# Design review: a minibinder for a DUF4352 domain-containing protein

This site on the DUF4352 domain-containing protein mixes acidic and basic side chains with aromatic and aliphatic ones, spread across strands and loops. A binder has to cover the nonpolar surface while compensating the polar groups for any water it displaces.

Target sequence: MKRIAVWVGGIALLVAAWGITQVSPGQELTESSFVETVGIGERAVGRQMAVTVTDVAAAQRISDGTGWAADGSWVVVDVRAEAVTTEEGAVLGLITLVIDGDTYRASERPVSLLRRVLEVGAPTTGSVAFEVPASLRDGEAVIRFTVSDRDWRLDSVVEFPVDLGTLSWDGERELAPVAGGGV

Starting binder sequence: DDYYMYPNKGGKDPEAIKVVKFTKDFIDKNPNVEFIRAIFFKKKGILLVEIEYFHKKDAEIALDYMQKLKKEVKKNFKSVKRVSIIVNLIRLN

Computed backbone of the complex, before any changes:
Amino acid sequence: MKRIAVWVGGIALLVAAWGITQVSPGQELTESSFVETVGIGERAVGRQMAVTVTDVAAAQRISDGTGWAADGSWVVVDVRAEAVTTEEGAVLGLITLVIDGDTYRASERPVSLLRRVLEVGAPTTGSVAFEVPASLRDGEAVIRFTVSDRDWRLDSVVEFPVDLGTLSWDGERELAPVAGGGV
Amino acid sequence: DDYYMYPNKGGKDPEAIKVVKFTKDFIDKNPNVEFIRAIFFKKKGILLVEIEYFHKKDAEIALDYMQKLKKEVKKNFKSVKRVSIIVNLIRLN
Repeated sequence: MKRIAVWVGGIALLVAAWGITQVSPGQELTESSFVETVGIGERAVGRQMAVTVTDVAAAQRISDGTGWAADGSWVVVDVRAEAVTTEEGAVLGLITLVIDGDTYRASERPVSLLRRVLEVGAPTTGSVAFEVPASLRDGEAVIRFTVSDRDWRLDSVVEFPVDLGTLSWDGERELAPVAGGGV
Repeated sequence: DDYYMYPNKGGKDPEAIKVVKFTKDFIDKNPNVEFIRAIFFKKKGILLVEIEYFHKKDAEIALDYMQKLKKEVKKNFKSVKRVSIIVNLIRLN
């Protein structure tokens, strides 16, 4: 391949990544939303919360430690999060997985980190789970965290890109218990 | 900002009303998908459609149906440039 082809390929990838970000409902709906994008294991800091995604795993079956379990195409995301300020409050009210411009909300079925109230200086840890159609198991995705409970009225967004195609889908996964922080 | 949302935020733009009604009517034909909300940003050409489905093992059927919706809406309404689906799963005990 010539150097021109490498540059064109690189630009196409950047445009695709930019296009995914631009079609994301949260960014398109708010004029002043802050988007902080970081890698897995890195701390993303928004206006209301700081979030680290510590692991991403796929599974054919998940459980939550309470006796509940479900088969499916599951993405389990382990999270450490805390509030940035006490003045605005911080609730993990909307956690989403964005795949190809479509938004999948975190499942309410398992006991999880979803909708937990965050505290300043006291990180909360746990998991959330996303059920996705099997046809999307190799897609490029973004894990998104906001304090809003509405996809179109986001104020601050922290994001973690992930390639679902790098995950092994053949296992089982138990969600981490919710620990630390505020309740 | 400048958007039409059904339910709960009306508007007088005839095109936006037609887009949202077409979308709801299309979704209502499929018993595996429940229409929750549609939001149309006519200026940007963005249609957001929030759905739920009743049976999680039928997610592939719902996904395929919503891809058909995207194609049909864009075919019938030139003002719609992009359609994004927001998917909620109904919690079943």

Every structure and binding outcome here comes from computation, not experiment. Each candidate is compared with the parent sequence, the best design up to that point.

## E60Q

The predicted binding outcome for E60Q is a loss. In binder helix 2, E60 rests against target P133 and A134 and hydrogen-bonds to the A134 and S135 backbone and the S135 side chain. Glutamine gives up the packing and the S135 backbone bond, and binder L48 leaves target L29 as the pose shifts. Either change could contribute.

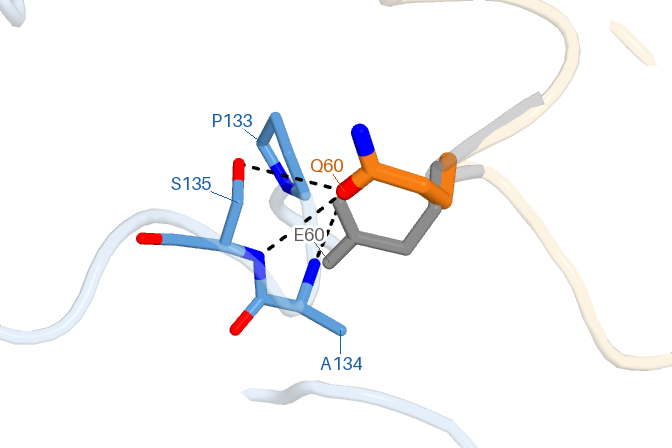
E60Q beside target P133, A134 and S135 (blue), with the old side chain (gray) overlaid on the pose of the new one (orange). In every panel, a dashed line is a polar contact in that particular model; the text follows the consensus of the predictions, so the two can differ.

## I86D

What I86D does to predicted binding is weaken it sharply. I86, in binder strand 4, lies against target T103. The aspartate variant has no reliable pose, so a penalty for replacing nonpolar packing with a charge is only an inference.

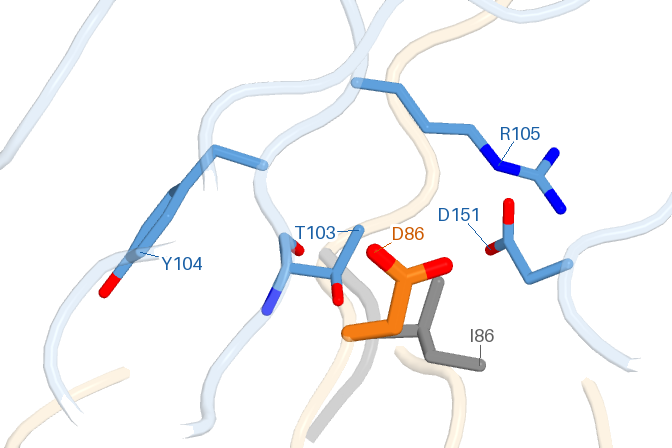
I86D overlaid on the earlier pose, near target T103, Y104 and R105.

## L63H

Were the binder to take on L63H, the expected result would be a large improvement in binding. This helix 2 position touches target P133 and L136 with either side chain, but the pose shifts. Binder F41 reaches target W152, and binder E52 and Y53 engage target R109, while some contacts with target P133, R105 and E131 disappear. Histidine may suit this partly polar surface, though its own contacts do not explain the gain. This candidate becomes the parent sequence.

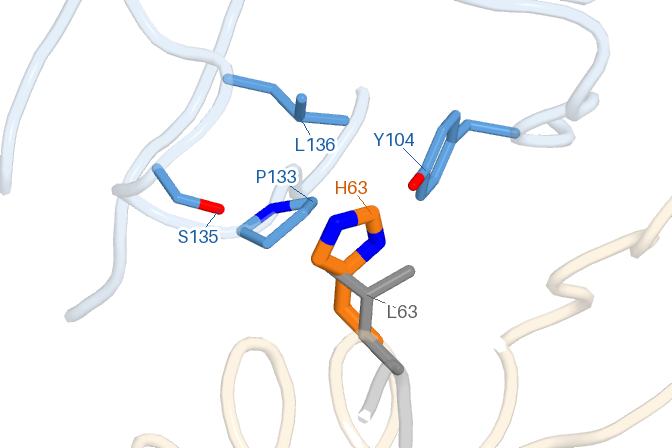
L63H among target Y104, P133, S135 and L136.

## M5E and D64N

With M5E and D64N in place, predicted binding rises. Binder position 5, in strand 1, loses its packing against target W152, and position 64, in helix 2, has no lasting contact before or after. The shifted pose brings binder H55, M66 and I86 to target E131, D102 and T103, respectively, while the recent F41, E52 and Y53 contacts lapse. Neither substitution can be credited alone, and both carry forward.

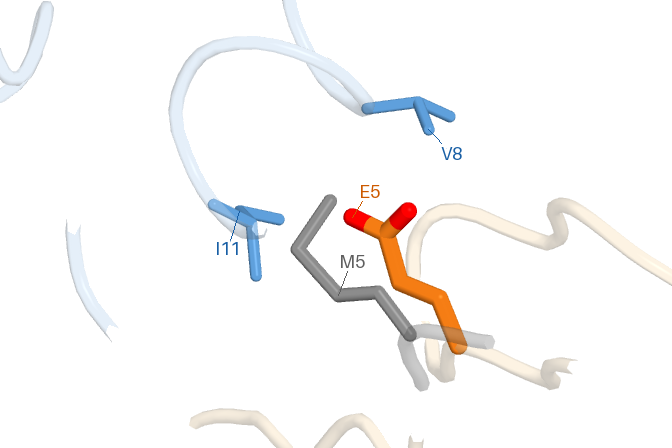
M5E near target V8 and I11, with the old binder overlaid on the new pose.

## I39L

The computed binding verdict for I39L is steady. In binder strand 2, isoleucine has no persistent partner at this stage. Leucine reaches target L13 without evident benefit, and the parent sequence stands.

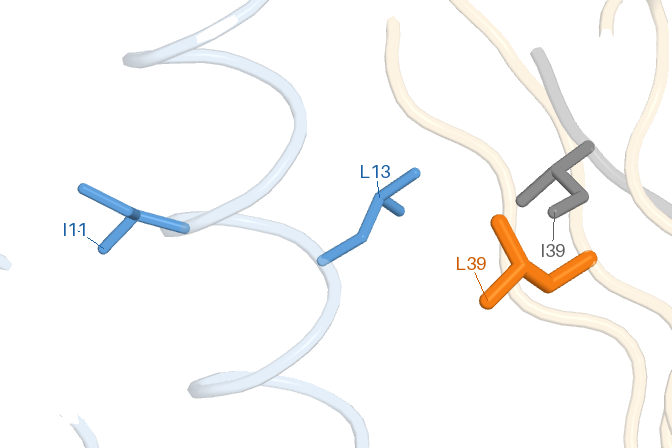
I39L near target I11 and L13.

## R91V

Against the parent sequence, the predicted outcome for R91V is a wash. R91, in binder strand 4, lies against target A70 and W74, hydrogen-bonds to the D71 backbone and forms a salt bridge with E131. Valine keeps the W74 contact and adds a backbone hydrogen bond to target R109. New contacts from binder H55 and N93 may help offset the losses, but valine is not adopted.

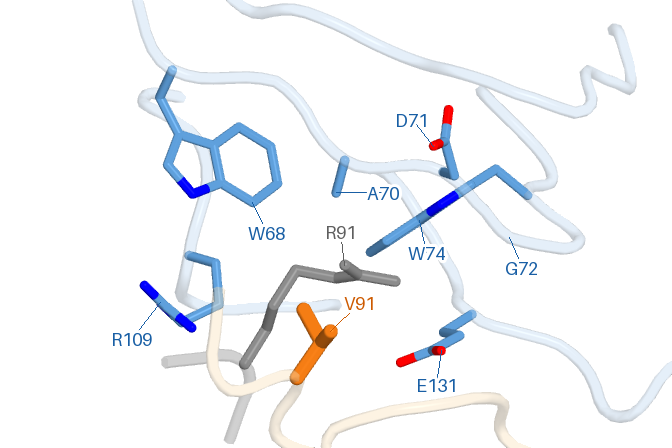
R91V among target A70, D71, W74, R109 and E131.

## R37I and R91L

What R37I and R91L do to modelled binding is weaken it greatly. Binder position 37, in strand 2, leaves target W152 and only grazes G9 and L13. In a different pose, binder L91 meets target E108 and R109 instead of arginine's partners. Since valine is tolerated at 91, losing that arginine is unlikely to be the whole explanation.

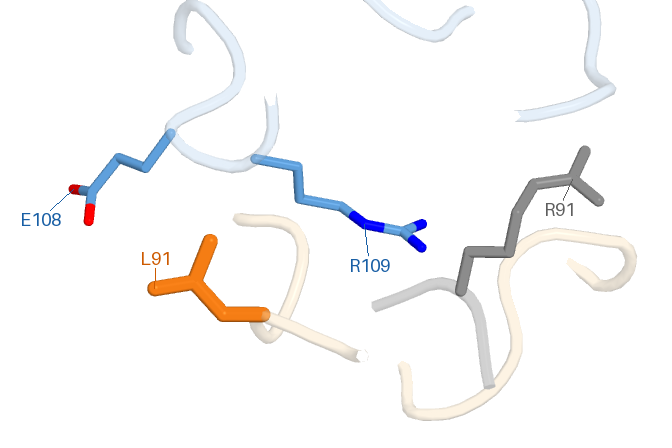
R91L beside target E108 and R109, with the old binder overlaid on the new pose.

## E60Q and N88S

Were the binder to take on E60Q and N88S, predicted binding would be about unchanged. This time glutamine preserves the contacts with target A134 and S135, which may explain the contrast with its earlier result. In binder strand 4, S88 loses asparagine's hydrogen bond to target E108 and most of its contact with R105. Neither substitution is kept.

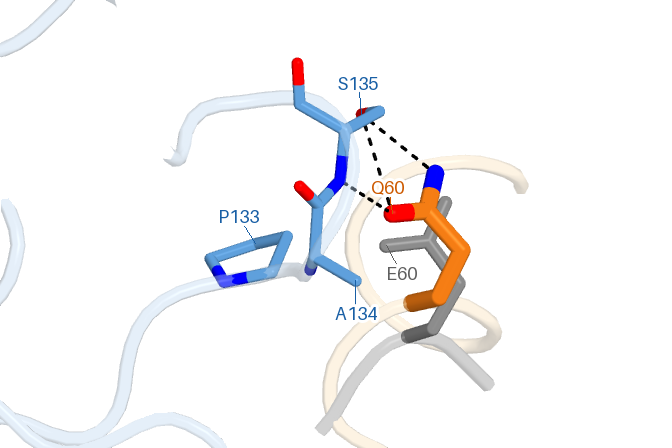
E60Q beside target P133, A134 and S135.

## E50T and I86A

With E50T and I86A in place, computed binding falls steeply. Threonine removes the salt bridge from binder strand 3 to target R105. Alanine scarcely reaches target T103, whereas isoleucine covers both T103 and R105. The pair thus strips R105 of both a countercharge and nonpolar cover, and the two costs cannot be separated.

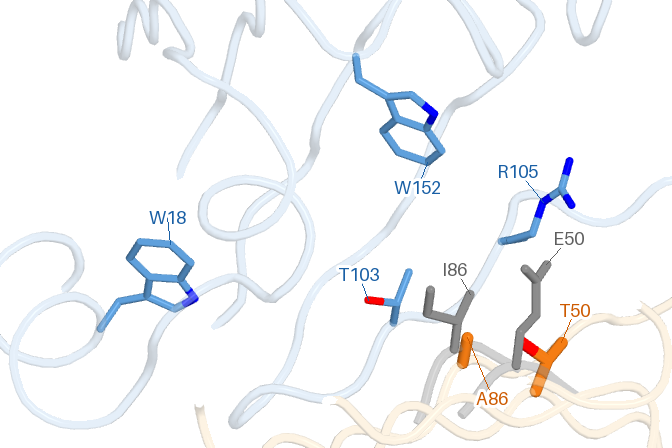
E50T and I86A with target W18, T103, R105 and W152.

## A59F

The verdict on A59F is worsened predicted binding. A59, in binder helix 2, fits against target E131 and P133. Phenylalanine also reaches target Y104 and V132, but binder M66, N88 and L89 lose their respective contacts with target D102, E108 and Y104. The ring probably displaces its neighbors from a close fit.

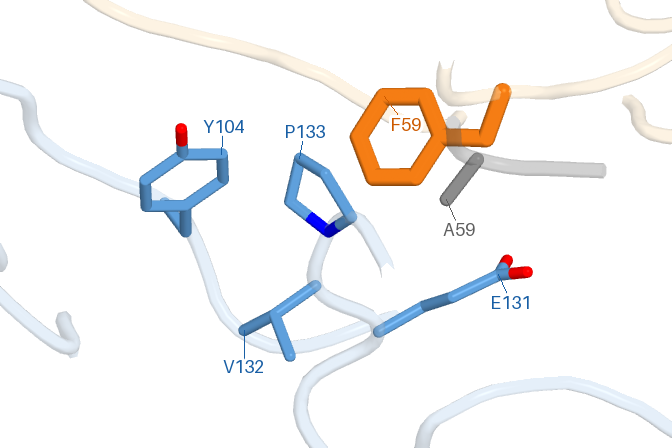
A59F among target Y104, E131, V132 and P133.

## R82K and I86D

The predicted binding outcome for R82K with I86D is a large loss. In binder strand 4, position 82 gives up a faint contact with target W18. Binder D86 forms a salt bridge with target R105 but no longer packs against it or T103. Together with I86D alone, this suggests that charge pairing cannot replace isoleucine's nonpolar surface.

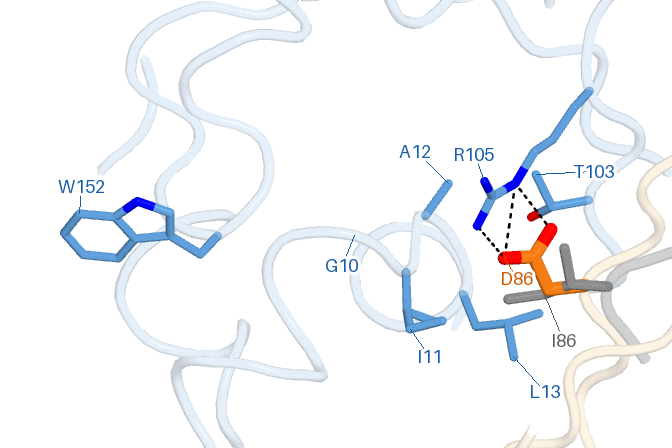
I86D with target residues including T103, R105 and W152.

## I85K

What I85K does to expected binding is weaken it severely. The backbone of I85, in binder strand 4, hydrogen-bonds to target D102 and T103. Lysine keeps the T103 pairing and forms a salt bridge with D102, but binder M66 and K70 lose that aspartate, and binder S84 loses target G101. The new charge appears to compete for a partner that is already engaged.

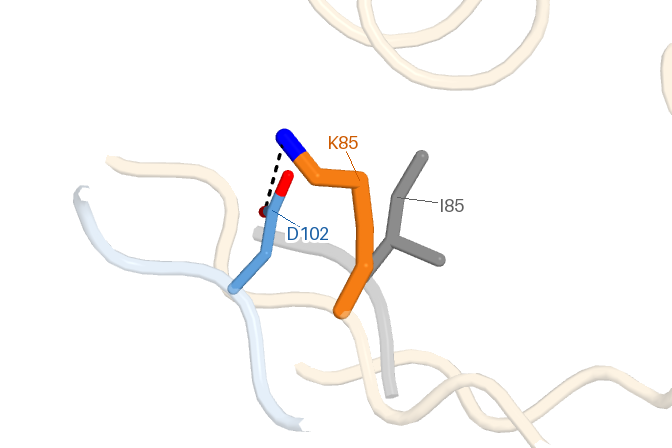
I85K beside target D102.

## E5N and S84A

Were the binder to adopt E5N and S84A, the modelled result would be a large loss of binding. Binder position 5 has no stable contact either way. In strand 4, alanine lacks the hydroxyl that bonds S84 to the target G101 backbone, and binder H55, M66 and N88 also lose contacts. The missing hydroxyl is a plausible cause, though it is not tested alone.

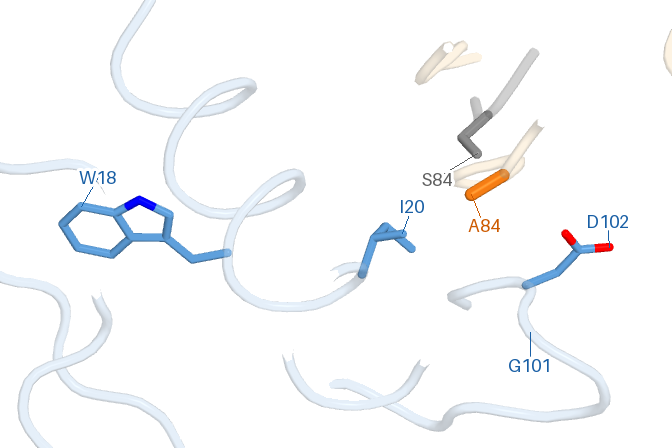
S84A with target W18, I20, G101 and D102.

## E5M and H55P

With E5M and H55P in place, predicted binding falls. The restored methionine finds no lasting partner. Proline, in binder strand 3, removes the hydrogen bond to target E131, while binder R91 loses target A70 and D71 and approaches the like-charged R109. The lost bond and proline's backbone constraints may both matter.

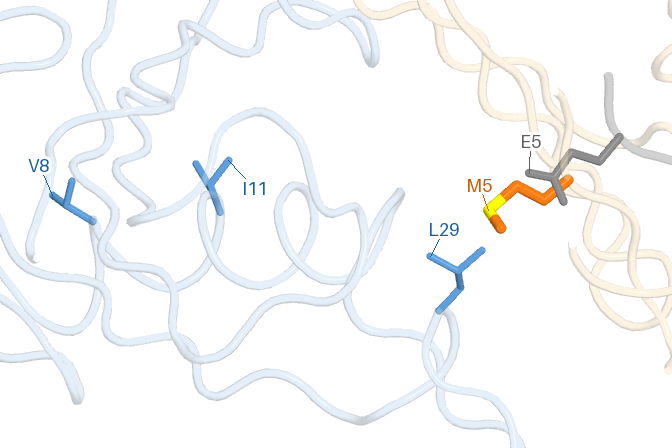
E5M near target V8, I11 and L29.

## E5T and H55Y

For E5T with H55Y, the computed binding verdict is steady. Binder T5 gains a hydrogen bond to target W152. Binder Y55 keeps histidine's bond to target E131 and adds packing there, suggesting that another donor can serve. The parent sequence is retained.

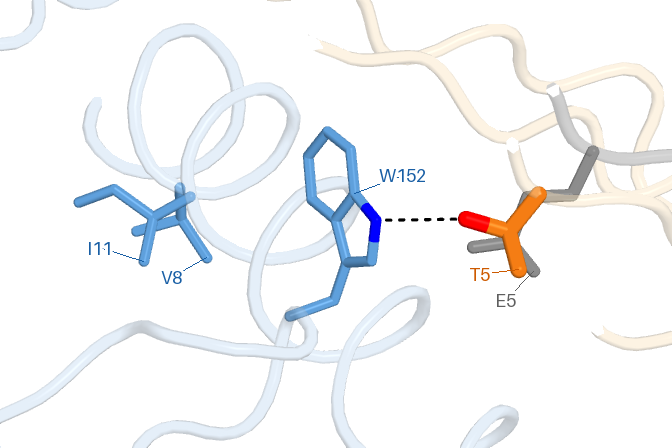
E5T near target V8, I11 and W152.

## L48Y and E60L

The predicted binding outcome for L48Y with E60L is a wash. In binder strand 3, tyrosine reaches target W152 from a position that had no steady contact. Binder L60 loses the hydrogen bonds to target A134 and S135 and only brushes that loop. The effects may cancel, or both may be small, and neither substitution is carried forward.

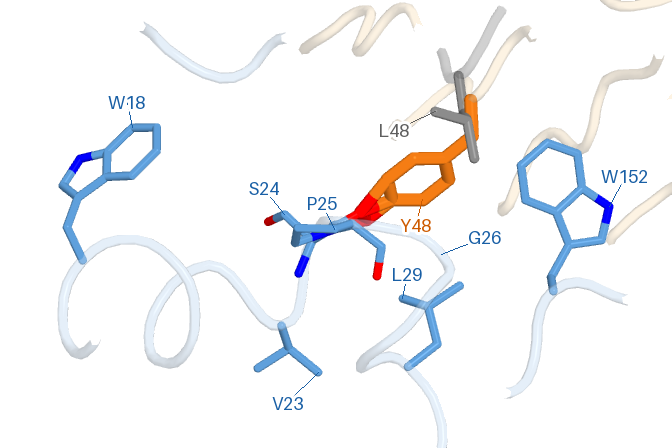
L48Y with target residues including W18, P25, L29 and W152.

## The design with M5E, L63H and D64N

The best design carries M5E, L63H and D64N. It is predicted to bind far better than the start, with a confidently modelled interface.

Final binder sequence: DDYYEYPNKGGKDPEAIKVVKFTKDFIDKNPNVEFIRAIFFKKKGILLVEIEYFHKKDAEIAHNYMQKLKKEVKKNFKSVKRVSIIVNLIRLN

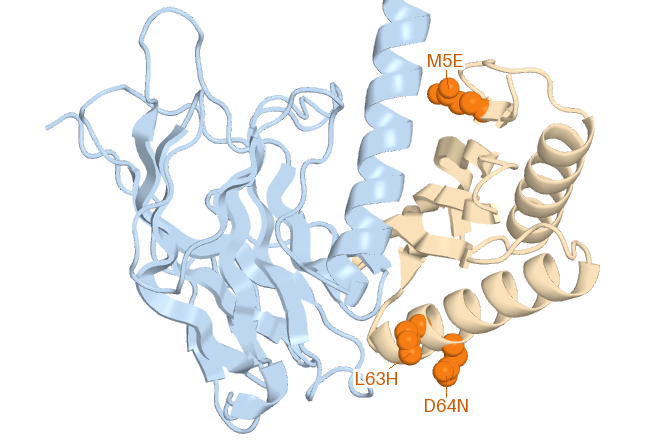
The final complex, with the target pale blue, the binder pale orange and the M5E, L63H and D64N side chains as orange spheres.

## What this target wants

The predictions favor a binder strand that pairs through the backbones of I85 and V87 with target T103 and R105. Around that pairing, they favor nonpolar bulk at binder position 86 and, on evidence from paired substitutions only, a hydroxyl at 84 for target G101, an acid at 50 for target R105 and a hydrogen-bond donor at 55 for target E131. In binder helix 2, they favor histidine at 63 against the target P133–L136 loop and a small residue at 59, with M66 and K70 meeting target D102.

Binder positions 39, 88 and 91 tolerate some change, and the preference for glutamate at 60 depends on context. The models argue against aspartate at 86, lysine at 85 and phenylalanine at 59, and less directly against proline at 55. They also disfavor R37I combined with R91L. A new salt bridge or a larger contact can accompany weaker predicted binding when it displaces interactions already in place.